Designing a nanobody against tetratricopeptide repeat protein 30

A single glutamine stands out on this largely helical site of tetratricopeptide repeat protein 30, from Bilateria: in the starting model, two of the nanobody's loops converge on it. All structures and binding effects described here are computed, not measured.

Target, possibly one domain of the protein: MTAIKDGEYTATIYKLIKDGQYVEAIHILNSQLQKHTKSRAALSLLGYCYYHIQDFTNSAECYEQLTQLHPEVEEYKVYYAQSLYKAGAYPEATKASFVLDNPSSHIKVRRVPSAALKI

Starting nanobody: DVQLVESGGGLVHPGGSLRLSCAASGRTSSLRAMGWFRQAPGKDREFVAAIFRKYGFTYYADSVQGRFTISRDNDKNSVYLQMNSLKPEDTAVYYCAARKRLLILTEPEWYSYWGRGTQVTVSS

The predicted pose of the binder on its target:
Amino acid sequence: MTAIKDGEYTATIYKLIKDGQYVEAIHILNSQLQKHTKSRAALSLLGYCYYHIQDFTNSAECYEQLTQLHPEVEEYKVYYAQSLYKAGAYPEATKASFVLDNPSSHIKVRRVPSAALKI
Amino acid sequence: DVQLVESGGGLVHPGGSLRLSCAASGRTSSLRAMGWFRQAPGKDREFVAAIFRKYGFTYYADSVQGRFTISRDNDKNSVYLQMNSLKPEDTAVYYCAARKRLLILTEPEWYSYWGRGTQVTVSS
Repeated sequence: MTAIKDGEYTATIYKLIKDGQYVEAIHILNSQLQKHTKSRAALSLLGYCYYHIQDFTNSAECYEQLTQLHPEVEEYKVYYAQSLYKAGAYPEATKASFVLDNPSSHIKVRRVPSAALKI
Repeated sequence: DVQLVESGGGLVHPGGSLRLSCAASGRTSSLRAMGWFRQAPGKDREFVAAIFRKYGFTYYADSVQGRFTISRDNDKNSVYLQMNSLKPEDTAVYYCAARKRLLILTEPEWYSYWGRGTQVTVSS
């Protein structure tokens, strides 16, 4: 059996997302995450897919990990705060918003729930 | 709080089968995944299998893939581990575990609740 390259695995997941098969993509991404527990790609795509199917609690968990692993990437902090806000976890979302370095990022949290799509 | 109670352990010959059960009670609505870990004498606790509560996805350690099957009954707040083609190296205490968080199923640190364990012994 030929090993599956990361590029081939990523292309398969992006095709599932493009075709609207988010739950199947989540299944595959969780399997990948168990093998590569700090994978930026798996975590960001999981967060996006959970967000798109309105599982905001699980989306927030993905972005929480990304903010801890990659504190330099402000977009993950925005996505984390957005996911918390959509989940109804308002005290936690407000706290997450206070750590944003860019004032325009605070505006994104409150106005643009689909920002995760750009991943 | 959540309590987990395992059952179904025992002594079995190589090639045999056992079915472990884990019943969860208490505030179970917050649980997102349940799974099984095992610990042989002198070894670290290792991941066996897990199942996502909401989506039903399953994940297995390589050493048990194809031989063990995890399943759930959400109405009974229970998970099961069907263990087939058992080998002496499967001998261990099997622990049921449950978690509120979803991401890393294979690390025991991510599990908030643990059962007391049930002994599985595979021996001639």

Numbering runs sequentially along each chain, without an antibody scheme. The glutamine is target Gln34, met by binder Tyr59 in CDR2 and Leu103 and Leu105 in CDR3. Each round changes the template, meaning the best nanobody so far, and is compared with it.

1. Changing isoleucine 104 to leucine in CDR3 gives a poorer predicted binder. Isoleucine rests against target Leu33 and Thr37, whereas leucine reaches only Thr37. Binder Leu103 also loses target Leu33 and its backbone hydrogen bond to Gln34. Moving the side-chain branch may unsettle the loop, despite new contacts elsewhere. The template stays.

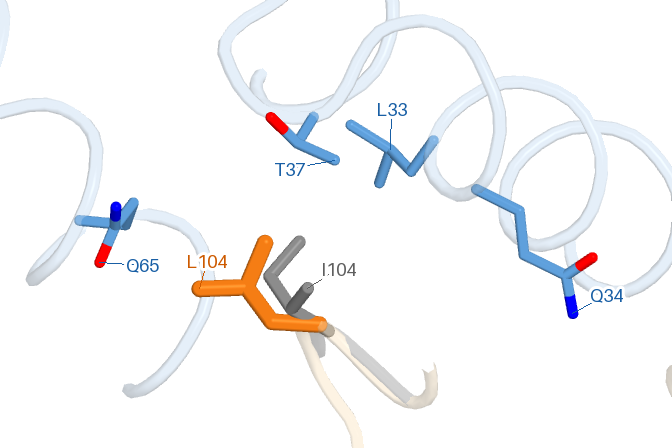
Isoleucine 104 to leucine beside target Leu33, Gln34, Thr37 and Gln65, with the old side chain gray, the new one orange and the target blue. Only one of the repeated predictions is pictured each time, with dashes for its possible hydrogen bonds; the text follows the consensus of the predictions, so the two can differ.

2. With serine 112 changed to aspartate in CDR3, predicted binding is essentially unchanged. Neither residue holds a contact with the target, so the added charge has no evident partner. Binder Tyr59 trades target Gln34 for His27, and the change is not kept.

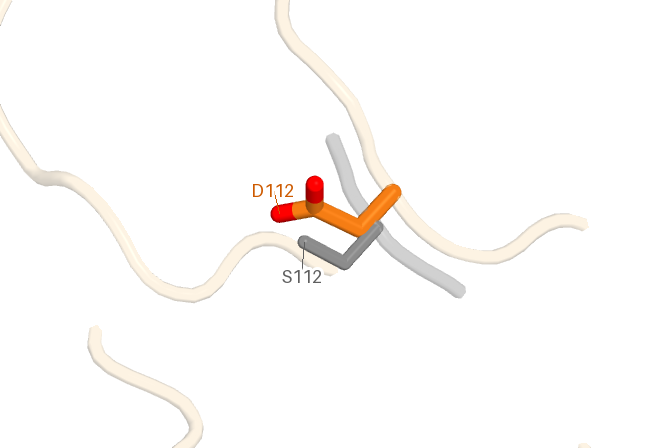
Serine 112 to aspartate, with no target residue near enough to draw.

3. Lysine 100 to glutamate and glutamate 107 to aspartate, both in CDR3, together leave the ranking about level. The lysine only grazes target Glu61, its replacement makes no lasting contact, and position 107 makes none before or after. These charges seem peripheral, and neither change is adopted.

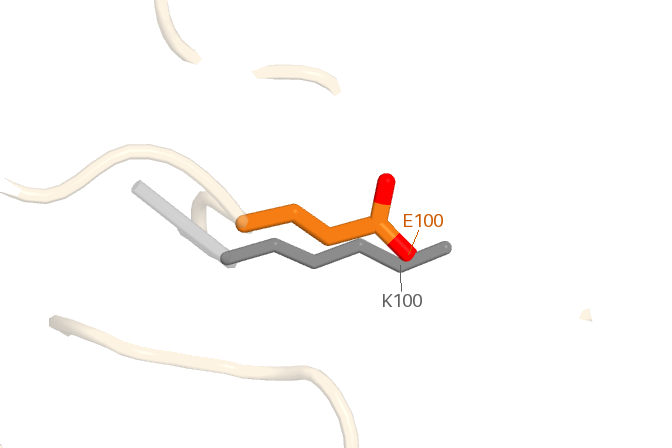
Lysine 100 to glutamate, with no target residue in range.

4. Tyrosine 59 to lysine in CDR2, paired with leucine 105 to methionine in CDR3, is expected to reduce affinity sharply. Both original residues lie against target Gln34, and Leu105 also hydrogen-bonds to it through the backbone. The variant cannot be placed reliably. Two flexible chains may cradle the glutamine poorly, but their effects cannot be separated, and both are dropped.

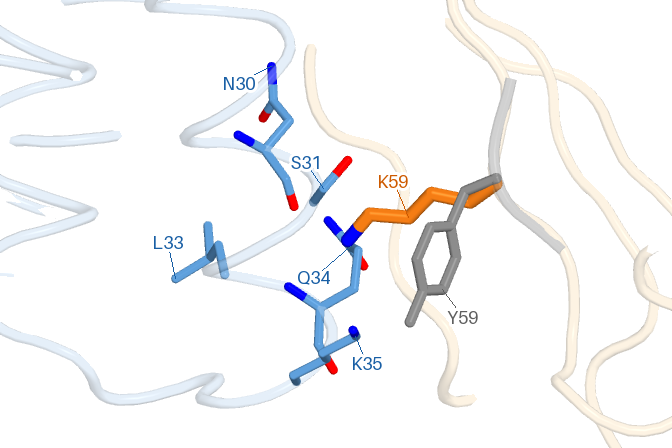
Tyrosine 59 to lysine, overlaid on the template's pose near target Asn30, Ser31, Leu33, Gln34 and Lys35.

5. Changing arginine 53 to tryptophan in CDR2 makes no appreciable difference to predicted binding. Neither side chain engages the target steadily, which probably explains why so different a residue is tolerated. The template keeps arginine.

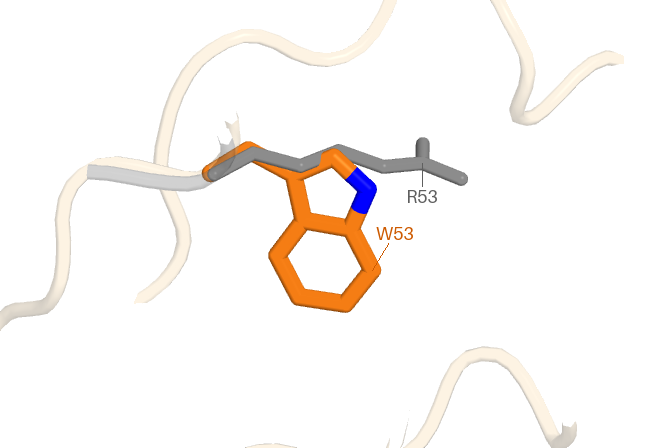
Arginine 53 to tryptophan, with no target residue close enough to show.

6. Leucine 102 to glycine in CDR3 yields a much better predicted binder. Glycine gives up the leucine's contact with target Asn58 but keeps the backbone hydrogen bond to Glu61. Binder Arg101 gains a salt bridge to Glu61 and Tyr55 reaches target Val23, while contacts with target Asn30 and Leu43 lapse. Removing a greasy side chain from this polar spot may let the loop settle more comfortably. This design becomes the template.

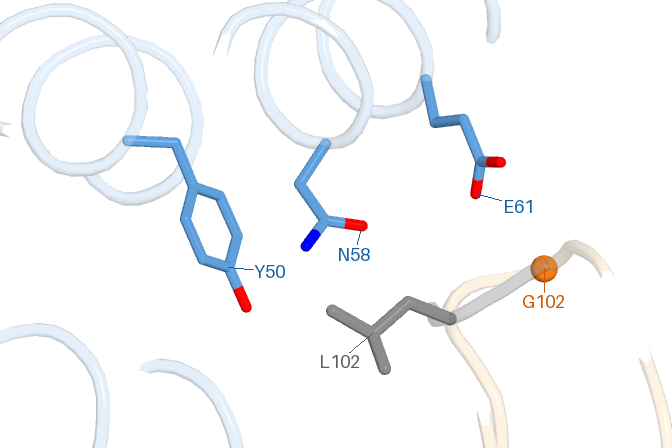
Leucine 102 to glycine beside target Tyr50, Asn58 and Glu61.

7. After leucine 105 is changed to tyrosine, the design ranks far lower. Leucine supplies both close packing and a backbone hydrogen bond at target Gln34, while the tyrosine variant has no dependable binding pose. A rigid ring may not fit where the backbone must approach so closely. Leucine stays.

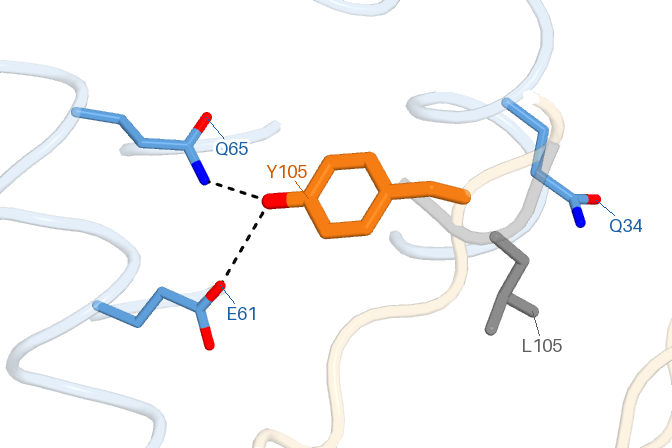
Leucine 105 to tyrosine near target Gln34, Glu61 and Gln65.

8. Arginine 32 to lysine in CDR1, together with isoleucine 104 to leucine, improves predicted binding. Lysine preserves the arginine's hydrogen bond to target Asn58 and salt bridge to Glu61, and leucine this time keeps both Leu33 and Thr37. Binder Arg101 loses its bridge to Glu61. The contacts do not explain the gain, and since Leu104 ranks lower alone in round 1, before Gly102, neither change can claim the credit. Both enter the template.

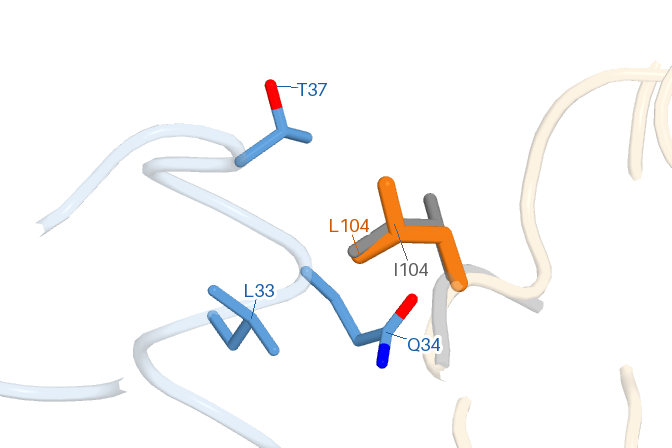
Isoleucine 104 to leucine beside target Leu33, Gln34 and Thr37.

9. Tyrosine 55 to isoleucine in CDR2 leaves predicted affinity about where it was. Tyrosine lies across target Val23, Tyr50, Ile53 and Asp55, hydrogen-bonding to Asp55 and, through the backbone, to His27. Isoleucine retains only Tyr50 and the His27 bond, while binder Phe52 regains target Asn30. A smaller hydrophobic residue apparently suffices on this mostly nonpolar patch, but the template keeps tyrosine.

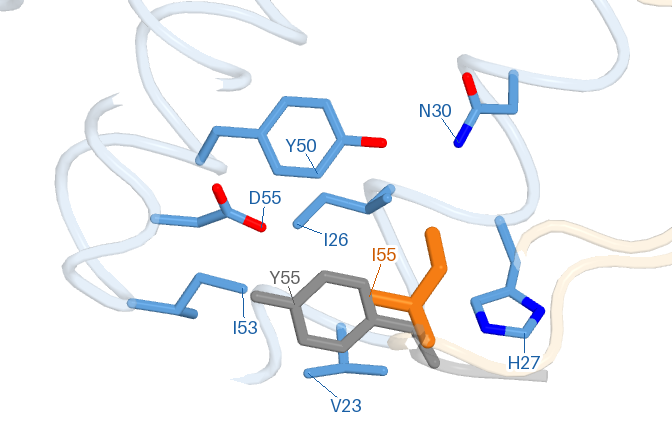
Tyrosine 55 to isoleucine among target Val23, Ile26, His27, Asn30, Tyr50, Ile53 and Asp55.

10. Combining tyrosine 59 to asparagine with arginine 101 to lysine in CDR3 is expected to hurt binding badly. Tyr59 covers target Ser31 and Gln34, whereas Arg101 now just brushes Glu61. No trustworthy pose emerges for the variant. The lost ring is the likelier cause, though the pair cannot establish that, and neither change is kept.

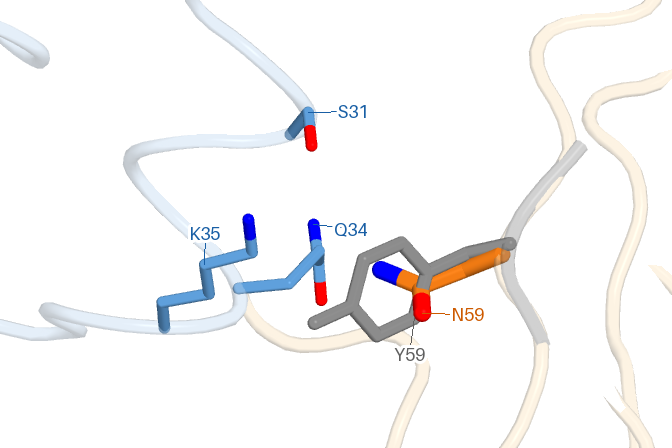
Tyrosine 59 to asparagine, superimposed on the template's pose by target Ser31, Gln34 and Lys35.

11. Changing leucine 103 to alanine greatly reduces predicted binding. Leucine nestles among target Leu33, Glu61 and Cys62, with a backbone hydrogen bond to Gln34. With alanine, the complex cannot be modelled with confidence. A methyl group probably leaves this partly hydrophobic space unfilled, so the template retains leucine.

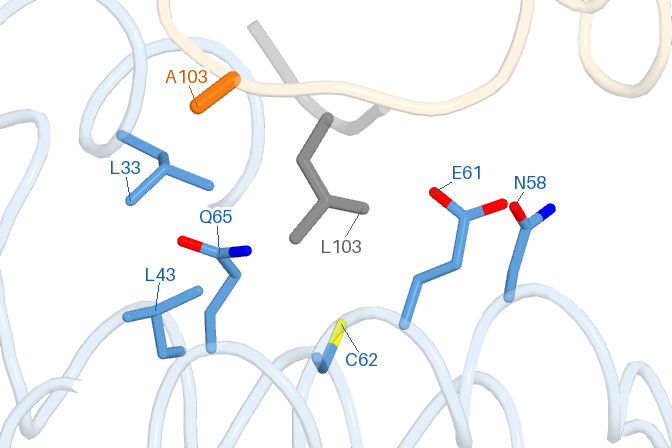
Leucine 103 to alanine, set on the template's pose among target Leu33, Leu43, Asn58, Glu61, Cys62 and Gln65.

12. Tyrosine 59 to glutamine makes a far poorer predicted binder. The ring that covers target Ser31 and Gln34 is gone, and the pose becomes uncertain. This change stands alone, so it shows that position 59 matters in itself. Together with the lysine and asparagine variants, it suggests that this polar surface suits a broad, flat partner. Tyrosine stays.

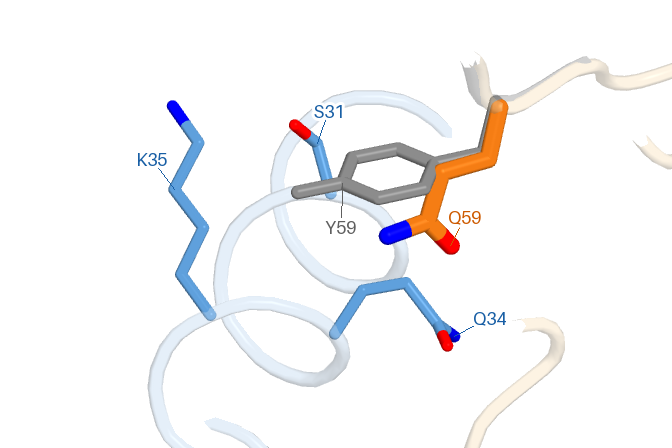
Tyrosine 59 to glutamine, laid over the template's pose near target Ser31, Gln34 and Lys35.

13. The variant changing tyrosine 55 to phenylalanine ranks lower. It keeps target Val23, Ile53 and the backbone bond to His27, but loses Tyr50 and Asp55. The missing hydroxyl cannot be the whole explanation, because isoleucine lacks it too and ranks level. Isoleucine does still touch Tyr50, which may be the difference. The template is unaltered.

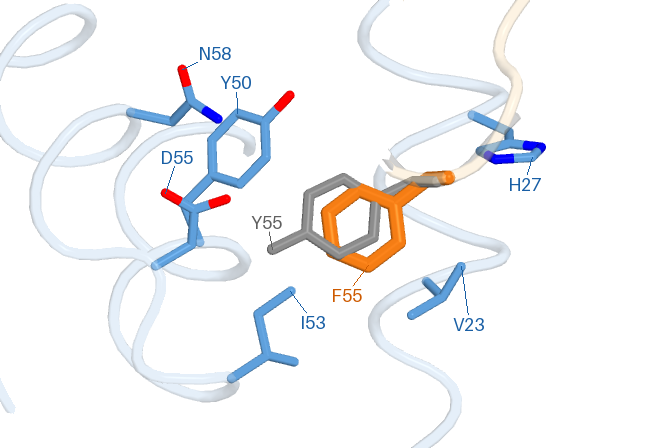
Tyrosine 55 to phenylalanine beside target Val23, His27, Tyr50, Ile53, Asp55 and Asn58.

14. Changing both tyrosine 55 and glycine 56 to proline in CDR2 is expected to reduce affinity. Pro55 touches only target Tyr50, losing the backbone bond to His27, and Pro56 skims His27 as glycine does. Binder Lys54 also loses its salt bridge to target Asp55, although Arg101 regains one to Glu61. Two prolines may constrain the loop awkwardly, and neither is carried forward.

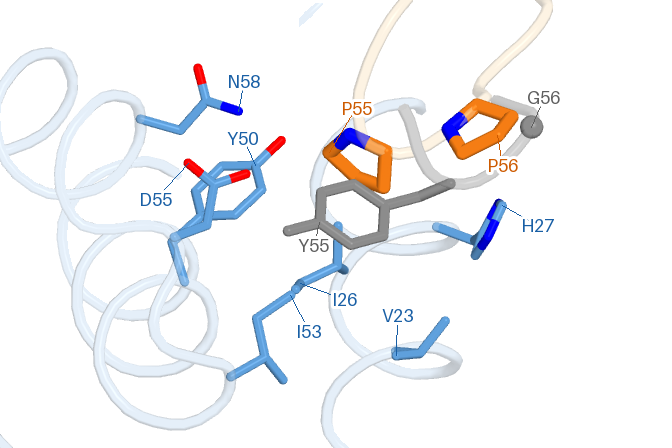
Tyrosine 55 and glycine 56 to proline near target Val23, Ile26, His27, Tyr50, Ile53, Asp55 and Asn58.

15. Predicted binding is reduced when phenylalanine 52 in CDR2 becomes threonine. The ring has only marginal contact with target Asn30, and threonine has no stable contact at all. So small a loss hardly explains the result, and the ring may instead support the binder's own loops. Phenylalanine remains.

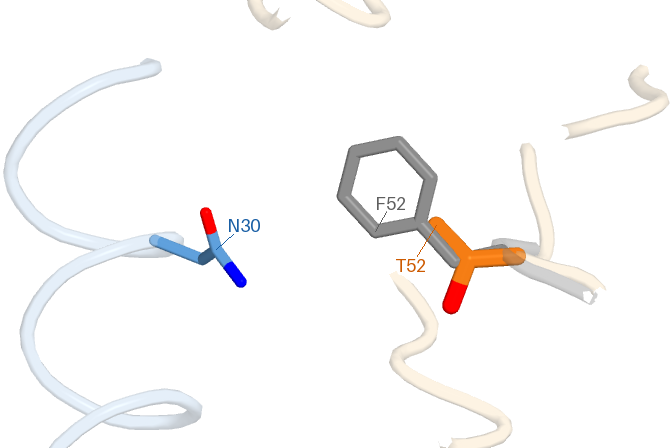
Phenylalanine 52 to threonine beside target Asn30.

16. Glycine 102 to tyrosine, with leucine 103 to asparagine, ranks much lower. Tyr102 leans on target Asn58 and loses the backbone bond to Glu61. Asn103 gives up all the leucine's contacts and touches Gln65 instead. The pose shifts, and binder Tyr55 loses its bond to target His27. Added bulk at 102 and polarity at 103 could each contribute, and both are discarded.

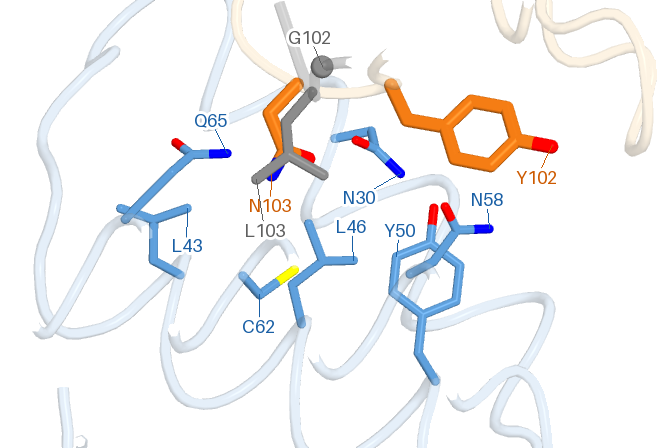
Leucine 103 to asparagine and glycine 102 to tyrosine among target Asn30, Leu43, Leu46, Tyr50, Asn58, Cys62 and Gln65.

17. Phenylalanine 52 to histidine, with arginine 101 to tyrosine, is expected to hurt affinity severely. Position 52 swaps a faint contact with target Asn30 for faint ones with Tyr50 and Asn58, and position 101 still only grazes Glu61. Binder Tyr55 loses target Val23 and the His27 bond, while Phe57 moves from Asn30 toward Val23 and Ile26. The harm may be indirect and cannot be assigned to either change. The template stands.

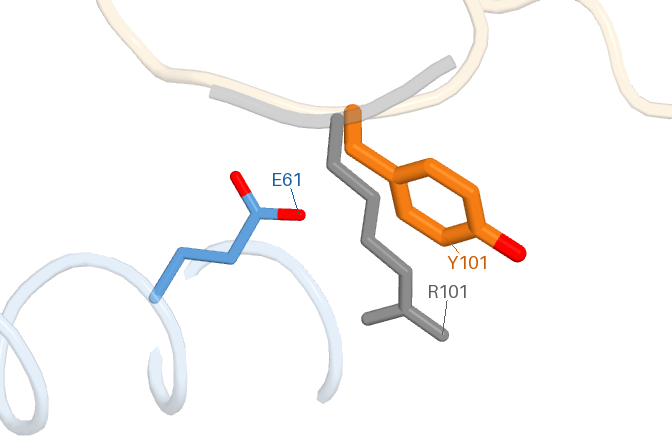
Arginine 101 to tyrosine beside target Glu61.

The best design is the template from round 8, carrying Lys32, Gly102 and Leu104. It ranks far above the starting nanobody, and its interface is predicted with confidence.

Final nanobody: DVQLVESGGGLVHPGGSLRLSCAASGRTSSLKAMGWFRQAPGKDREFVAAIFRKYGFTYYADSVQGRFTISRDNDKNSVYLQMNSLKPEDTAVYYCAARKRGLLLTEPEWYSYWGRGTQVTVSS

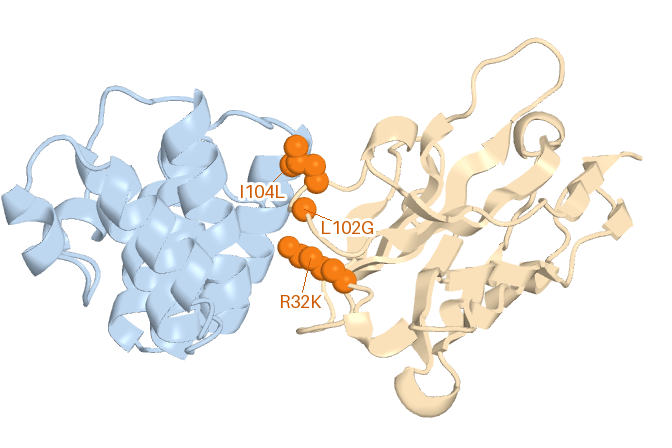
The whole final complex, with the target pale blue, the binder pale orange and side chains that differ from the start as orange spheres.

The predictions favor a binder that encloses target Gln34, with tyrosine at 59 and leucines at 103 and 105. Leu103 also fills the space by target Leu33 and Cys62, while an aliphatic residue at 104 covers Leu33 and Thr37. Toward target Glu61, they favor glycine at 102, bonding through its backbone, and the best design places a positive side chain at 32, which also reaches Asn58.

In CDR2, the models prefer tyrosine or isoleucine at 55, against target Tyr50 and His27, and phenylalanine at 52. Binder Lys54 pairs with target Asp55, and Phe57 covers His27, Asn30 and Ser31, though neither is varied here. The changes tried at 53, 100, 107 and 112 offer no predicted gain. The predictions argue against flexible polar residues at 59, a large side chain at 102, a small or polar one at 103, tyrosine at 105, and phenylalanine or a proline pair at 55.